# A two-helix minibinder against a transcriptional regulator

The surface this binder covers on its target, a transcriptional regulator, is mostly helical. Hydrophobic side chains lie among basic ones, with an acidic stretch alongside, and at one end a tryptophan leads into a loop. The binder, 63 residues long, lays two helices across this face.

Target sequence: MIESPTGKLKGATFKYIESELYGYGDTLREIAFLRKNLIYCSSQDDENIGGGRRNLPNRPTERIATKLTVHKKLKRLEELADTIEHVYVLLESEKQRLVKLKYWTKPQCKTWDGIAEELHITKRTALRWRDGIVYAIAERLGER

Starting binder: SKEEIDRLFEEVFRLRKRSSFYFALYEEHDKAGSPLAKIYAKLSQENKIAAIETFDEVEKLLQ

Predicted starting complex, target first:
């Protein structure tokens, strides 16, 4: 076992957190979609359990398993969104600008050189800010 | 403006928290068979839609 002096993330974990930053808007939309499905499934549980004329084996079990899967996914997506929001609101305004420009500006194609130029900082500083933001999100999610 | 975009992000976060609050109430009342479940589902959905529309506006302003 080797002690890490900085607590650096695995490369795959770092890329995963960045993908969640890029996808924050899509995460919000997926949360909305899954909640709608849960509400709809609950309203459909009443008198027509068997789906009318079709007799599907294990249909009540499949509906329960589907609801549990949706609840689990929903809980994870809400945790991701909440964590990104929590870290974002604690950032200094220039670091918030970095997140907006890199991850939430469409099209999502700005280079780190371009980001650094727009923020009037060095590329090295921009990457250091990015790393700190990603590490903060990963830490709160318990990801390493 | 930058101030308007910052305000809209705060609104997104606020609306999302309100939607989650009402959704939890919906789930609780739906389990209990309470007629209030429909009210909380509607309130959750309204705040959820508002949050998404607010974030869509932010994305347009950031282009």
């Amino acid at each position: 076992m080797i002690e890490s002096p900085t607590g650096k993330l695995k490369g795959a974990t770092f890329k995963y957190i960045e993908s969640e930053l890029y996808g924050y808007g899509d995460t919000l939309r997926e949360i909305a979609f899954l909640r709608k499905n849960l509400i709809y499934c609950s309203s459909q549980d009443d008198e027509n359990i068997g789906g009318g004329r079709r007799n599907l084996p294990n249909r009540p079990t499949e509906r329960i398993a589907t609801k549990l899967t949706v609840h689990k996914k929903l809980k994870r997506l809400e945790e991701l969104a909440d964590t990104i929001e929590h870290v974002y609101v604690l950032l200094e305004s220039e670091k918030q600008r970095l997140v907006k420009l890199k991850y939430w500006t469409k099209p999502q194609c700005k280079t780190w050189d371009g980001i650094a130029e727009e923020l009037h900082i060095t590329k090295r500083t921009a990457l250091r800010w990015r790393d700190g933001i990603v590490y903060a999100i990963a830490e709160r999610l318990g990801e390493r | 403006s930058k101030e308007e975009i910052d305000r809209l992000f705060e609104e997104v976060f606020r609306l999302r928290k309100r939607s989650s609050f009402y959704f939890a109430l919906y789930e609780e009342h739906d389990k209990a068979g309470s007629p209030l479940a429909k009210i909380y589902a509607k309130l959750s959905q309204e705040n959820k839609i508002a949050a998404i529309e607010t974030f869509d506006e932010v994305e347009k302003l950031l282009q």

All structures and binding outcomes here are computational predictions, and none has been measured. Each design is made from, and compared with, the best one so far, which we call the parent.

## The Trp104 loop and the Arg35 helix

The first design changes glutamate 59 to glutamine, late in the binder's second helix, and is computed to be strongly favorable. Glu59 forms salt bridges with target Arg29 and Lys106. Gln59 gives these up, rests against Lys106 and hydrogen-bonds to the backbone of target Trp104. An amide can donate a hydrogen bond where a carboxylate cannot, which may be worth more here than the ion pairs. Binder Arg16 and Ile52 also pick up target Ala81 and Leu28, respectively. This design becomes the parent.

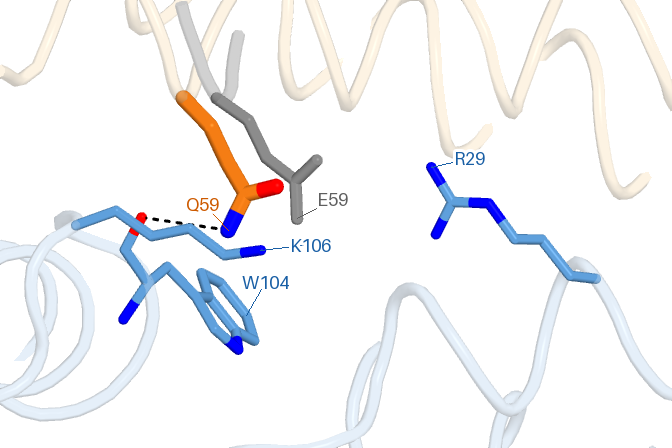
Glutamate 59 to glutamine, with the old side chain gray, the new one orange, and target Arg29, Trp104 and Lys106 blue. Each close-up shows one of several predicted models, with close polar atoms joined by dashes; the discussion ignores those that don't recur across predictions.

Changing serine 19 to glutamate in the first helix and alanine 41 to phenylalanine in the second is expected to reduce affinity. Glu19 turns a hydrogen bond with target Arg35 into a salt bridge, and Phe41 reaches that arginine while keeping alanine's contact with target Ile39. Binder Ser20, however, loses its hydrogen bond to Arg35. Crowding around the arginine is plausible, though we cannot assign it to either substitution.

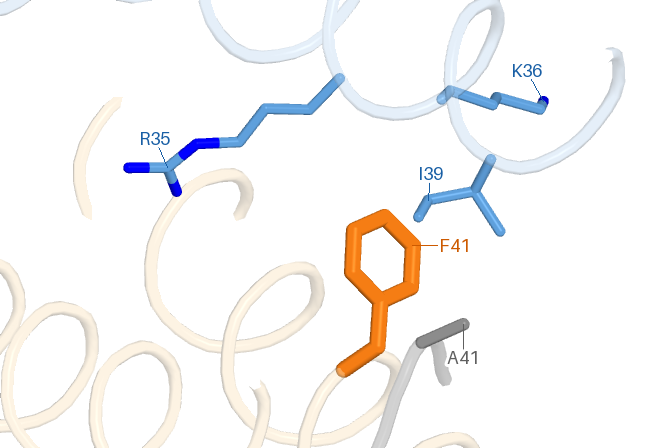
Alanine 41 to phenylalanine beside target Arg35, Lys36 and Ile39.

Leucine 62 to glutamate, at the end of the second helix, is computed to be unfavorable. The leucine lies against target Lys100 and Thr105, whereas the glutamate keeps only Thr105 and forms no salt bridge. Much of a lysine side chain is hydrocarbon, and here Lys100 seems to serve as a nonpolar surface.

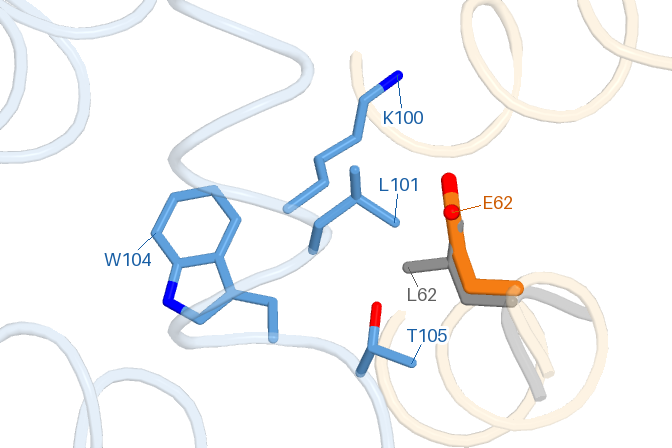
Leucine 62 to glutamate among target Lys100, Leu101, Trp104 and Thr105.

Near the binder's N-terminus, lysine 2 to glycine leaves predicted affinity about the same. Lys2 sits close to the like charge of target Arg97, and glycine makes no lasting contact. Either the repulsion is minor or glycine's poor helix propensity offsets the relief. The parent keeps its lysine.

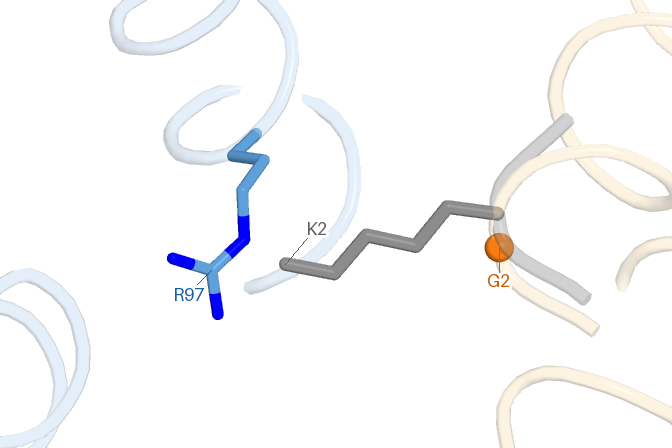
Lysine 2 to glycine near target Arg97.

## The Leu28 patch and the flanking edges

Isoleucine 52 to tyrosine, in the second helix, is expected to reduce affinity. The ring keeps isoleucine's contacts with target Leu28 and Arg29 and adds Ala32, while binder Lys48 gains a salt bridge to target Glu78. Against that, binder Ser20 loses its bond to target Arg35. The added contacts do not pay off, perhaps because accommodating the ring shifts the surrounding interface.

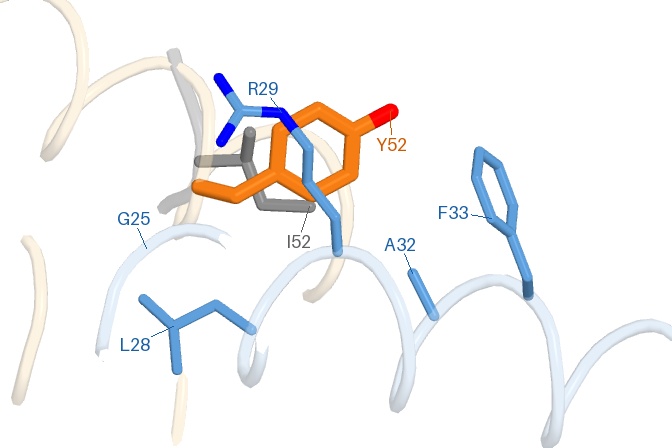
Isoleucine 52 to tyrosine, with target Gly25, Leu28, Arg29, Ala32 and Phe33.

A design combining serine 20 to tryptophan and lysine 48 to tryptophan, one on each helix, is computed to be strongly unfavorable. Trp48 retains the lysine's contacts with target Leu28, Ile31 and Ala32, and replaces a like-charge approach to Arg35 with packing. Trp20 forfeits serine's hydrogen bond and only grazes target Arg35 and Glu78. Two indoles may be too much bulk around one arginine.

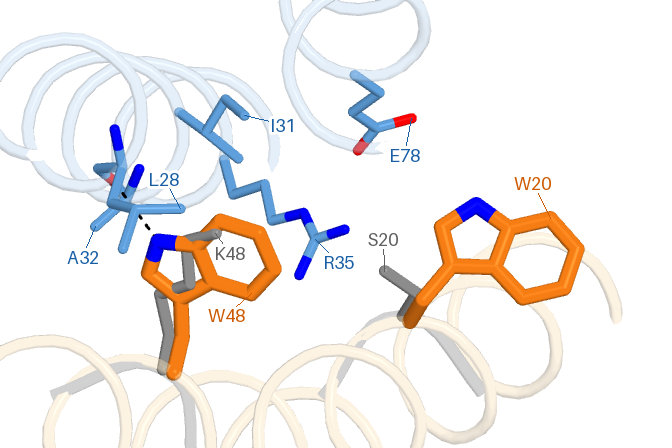
Serine 20 and lysine 48, each changed to tryptophan, with target Leu28, Ile31, Ala32, Arg35 and Glu78.

Glutamine 63 to glutamate, at the binder's C-terminus, is computed to be about neutral and is not kept. A glancing contact with target Lys106 becomes closer packing, but no salt bridge appears. A terminal residue outside the helix is probably too mobile to gain much from the opposite charge.

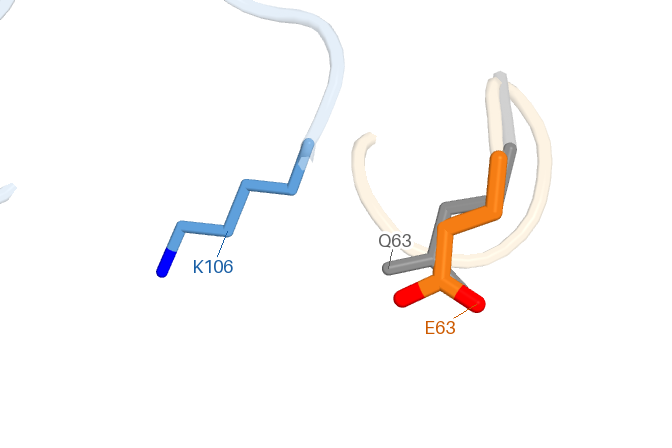
Glutamine 63 to glutamate next to target Lys106.

With serine 20 to glutamine, expected affinity is essentially unchanged. The longer side chain leaves target Arg35 and hydrogen-bonds to target Glu78 and Asp82, while the arginine finds the backbone of binder Ser19. This looks like an even exchange of polar partners, and Ser20 stays in the parent.

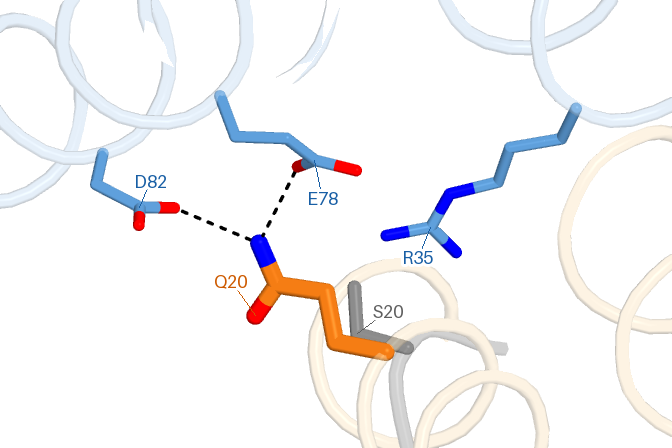
Serine 20 to glutamine, with target Arg35, Glu78 and Asp82.

## Around Ile39 and Ser42

Aspartate 30 to histidine, late in the first helix, together with glutamine 45 to phenylalanine in the second, makes little computed difference. His30 touches target Ser42 without aspartate's hydrogen bond, but also removes a negative charge near target Asp46. Gln45 skims target Ala32, Arg35, Lys36 and Ile39, and Phe45 brushes only Lys36. The effects may be small or may cancel, and neither substitution is carried forward.

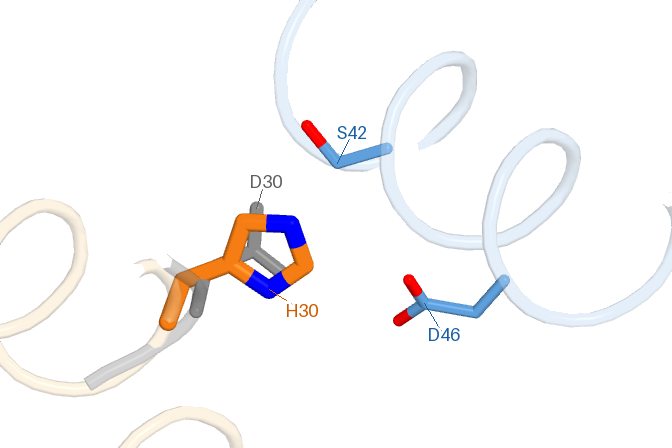
Aspartate 30 to histidine near target Ser42 and Asp46.

Alanine 41 to isoleucine is computed to be unfavorable. The larger side chain extends from target Ile39 to Arg35 and Leu38, and its neighbors rearrange. Binder Tyr26 moves from Ile39 to Leu38, binder Asp30 trades target Ser42 for a salt bridge with Lys67, and binder Ser20 lets go of Arg35. Together with the Phe41 design, this suggests that a small residue lets the helices seat better.

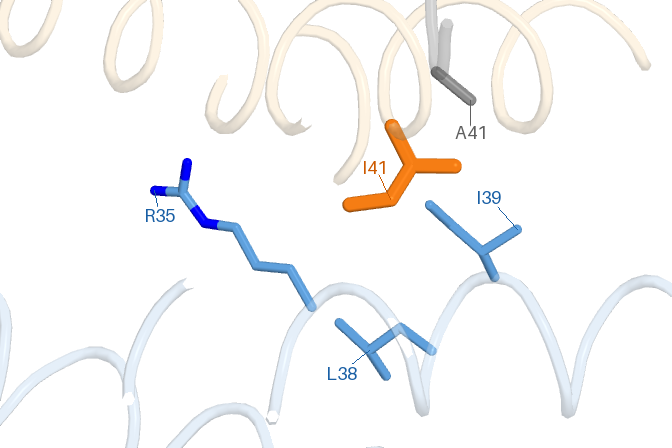
Alanine 41 to isoleucine against target Arg35, Leu38 and Ile39.

## Along Lys106 and Arg29

Changing both glutamine 59 and glutamine 63 to tyrosine is expected to reduce affinity sharply. Tyr59 spreads over target Trp104, Thr105 and Lys106, and Tyr63 meets Lys106 and Pro107, where glutamine hardly made contact. Yet the hydrogen bond to the Trp104 backbone is gone, and binder Phe23 loses target Leu38. Covering the loop with rings apparently does not make up for these losses.

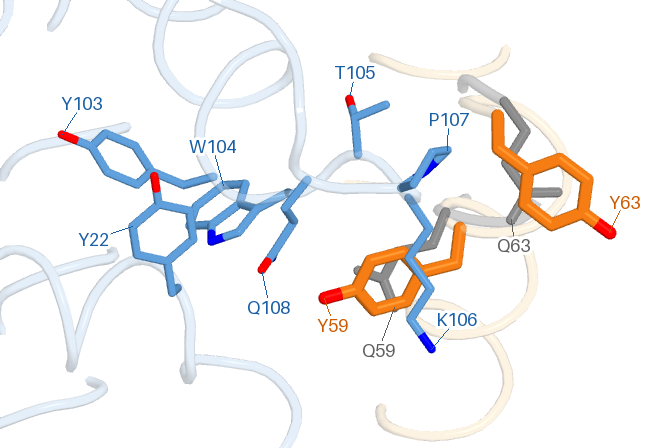
Glutamines 59 and 63, each changed to tyrosine, along target Trp104, Thr105, Lys106 and Pro107.

Glutamate 27 to phenylalanine, in the first helix, paired with glutamine 59 to glutamate, is computed to be strongly unfavorable. Phe27 leans on target His71 in place of hydrogen-bonding to it. Glu59 recovers the salt bridges with target Arg29 and Lys106 at the expense of the Trp104 backbone bond. Since this reverses the first substitution, position 59 could account for the result, leaving the effect of Phe27 uncertain.

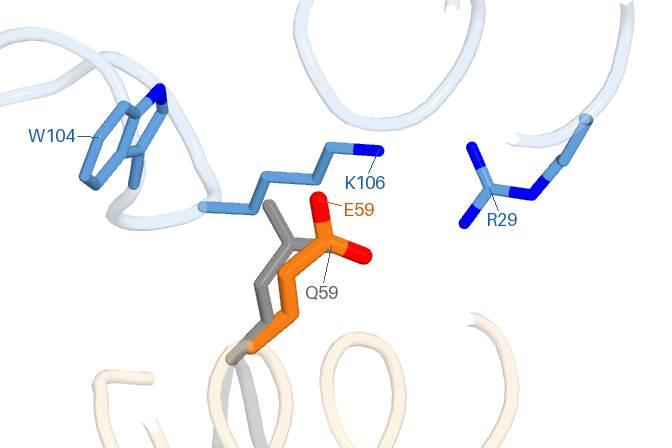
Glutamine 59 to glutamate, with target Arg29, Trp104 and Lys106.

For isoleucine 52 to methionine, the expected reduction in affinity is large. Isoleucine spans target Leu28 and Arg29, but methionine holds only Arg29. Hydrophobicity alone seems insufficient, and the branched, less flexible isoleucine probably fits the surface by Leu28 more closely.

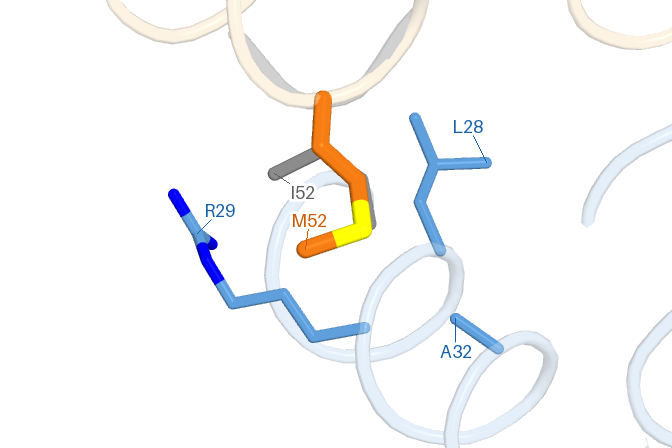
Isoleucine 52 to methionine beside target Leu28, Arg29 and Ala32.

## From Tyr88 across Trp104 to Leu28

Phenylalanine 13 to glutamate, in the first helix, with leucine 62 to phenylalanine, is computed to be strongly unfavorable. Phe13 nestles against target Tyr24, Glu85, Tyr88 and Val89, while Glu13 scarcely reaches Glu85 and Val89. Phe62 keeps leucine's contacts with target Lys100 and Thr105 and adds Leu101. Position 13 is the likelier cause, since it loses nonpolar packing and puts one acid near another, but it is not tested alone.

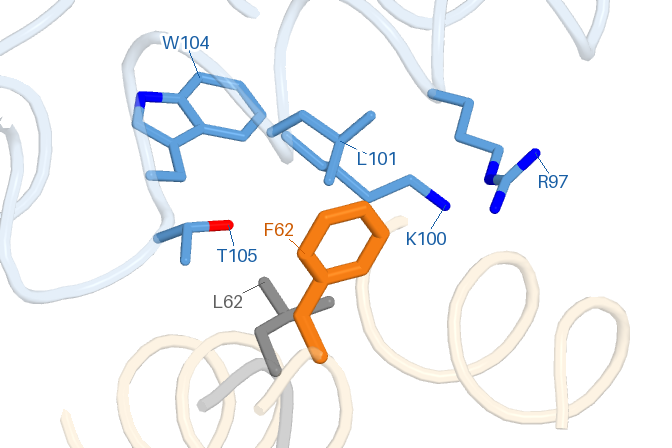
Leucine 62 to phenylalanine among target Arg97, Lys100, Leu101, Trp104 and Thr105.

Combining phenylalanine 9 to tyrosine, early in the first helix, with glutamine 59 to methionine is expected to reduce affinity. Tyr9 preserves the ring's contacts with target Lys100 and Trp104 and adds a hydrogen bond to the Trp104 backbone. Met59 loses glutamine's bond there, lying along target Trp104 and Thr105 and making a main-chain hydrogen bond with Lys106. Losing the amide may outweigh these gains, consistent with the other designs lacking Gln59.

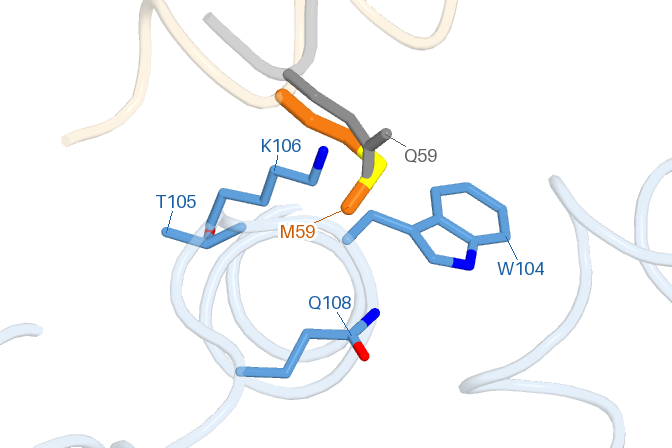
Glutamine 59 to methionine, with target Trp104, Thr105, Lys106 and Gln108.

Lysine 2 to glutamate, together with phenylalanine 9 to methionine, is expected to enhance affinity. Glu2 removes the positive charge near target Arg97, though it makes only faint contact with Arg97 and Lys100. Met9 keeps target Trp104 and gives up phenylalanine's contact with Lys100, and binder Arg16 loses target Ala81. The contacts alone do not explain the gain. Better charge complementarity or a more adaptable fit against the tryptophan could contribute, but neither substitution is isolated. Both pass into the new parent.

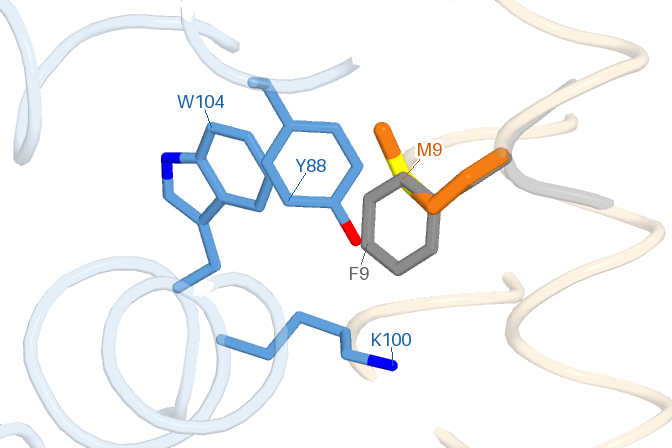
Phenylalanine 9 to methionine beside target Tyr88, Lys100 and Trp104.

Tyrosine 26 to phenylalanine, in the first helix, with isoleucine 52 to valine, is computed to be unfavorable. Each keeps its target partners, Ile39 for position 26 and Leu28 and Arg29 for position 52. Elsewhere, binder Phe23 loses Ile39, and binder Arg16 exchanges packing against target Glu85 for Ala81 and a salt bridge with Glu78. Trimming both side chains may loosen the fit, but the contacts give no clear cause.

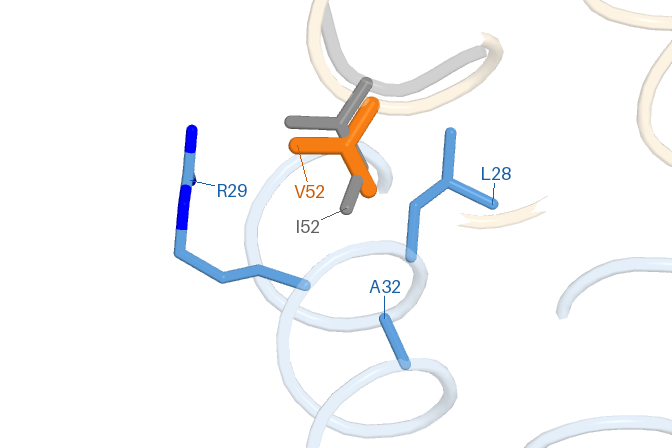
Isoleucine 52 to valine, with target Leu28, Arg29 and Ala32.

## The whole interface

The best design overall carries lysine 2 to glutamate, phenylalanine 9 to methionine and glutamate 59 to glutamine. It is computed to be far more favorable than the start, and its interface is predicted with confidence.

Final binder: SEEEIDRLMEEVFRLRKRSSFYFALYEEHDKAGSPLAKIYAKLSQENKIAAIETFDEVQKLLQ

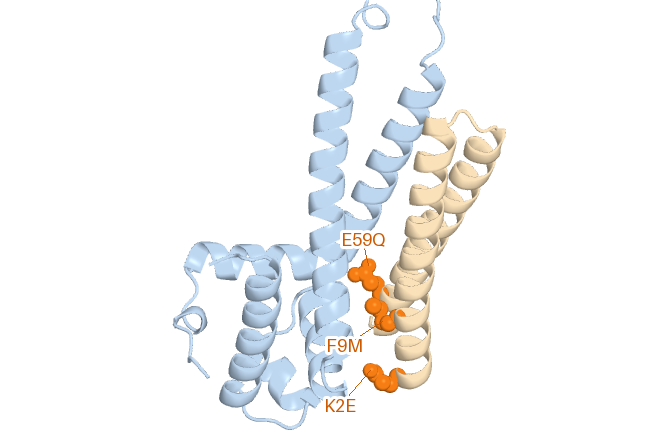
The whole final complex, with the target pale blue, the binder pale orange and the side chains that differ from the start as orange spheres.

The predictions favor a binder with closely fitted nonpolar side chains along both helices. On the first, Met9 meets target Trp104, Phe13 covers target Tyr88 and Val89, and Phe23 and Tyr26 gather around target Ile39. On the second, Phe55 lies against target Tyr24, Gly25 and Trp104. Among the residues tried, the preference is for a small alanine at binder position 41, a branched isoleucine at 52 and a nonpolar leucine at 62.

The clearest polar preference is glutamine at 59, hydrogen-bonded to the target's Trp104 backbone. Binder Ser19 and Ser20 engage target Arg35, with glutamine tolerated at 20. Salt bridges join binder Asp6 to target Lys100, binder Arg16 to target Asp82 and Glu85, and binder Asp56 to target Arg29, although these binder positions are never varied. The chain ends appear more tolerant, and an acid at position 2 is favored in company with Met9.

The predictions argue against adding bulk around target Arg35, reshaping binder Ile52, or placing glutamate at binder positions 59, 62 and probably 13. On this surface, an extra contact or salt bridge often brings no predicted benefit when it displaces a well-placed hydrogen bond.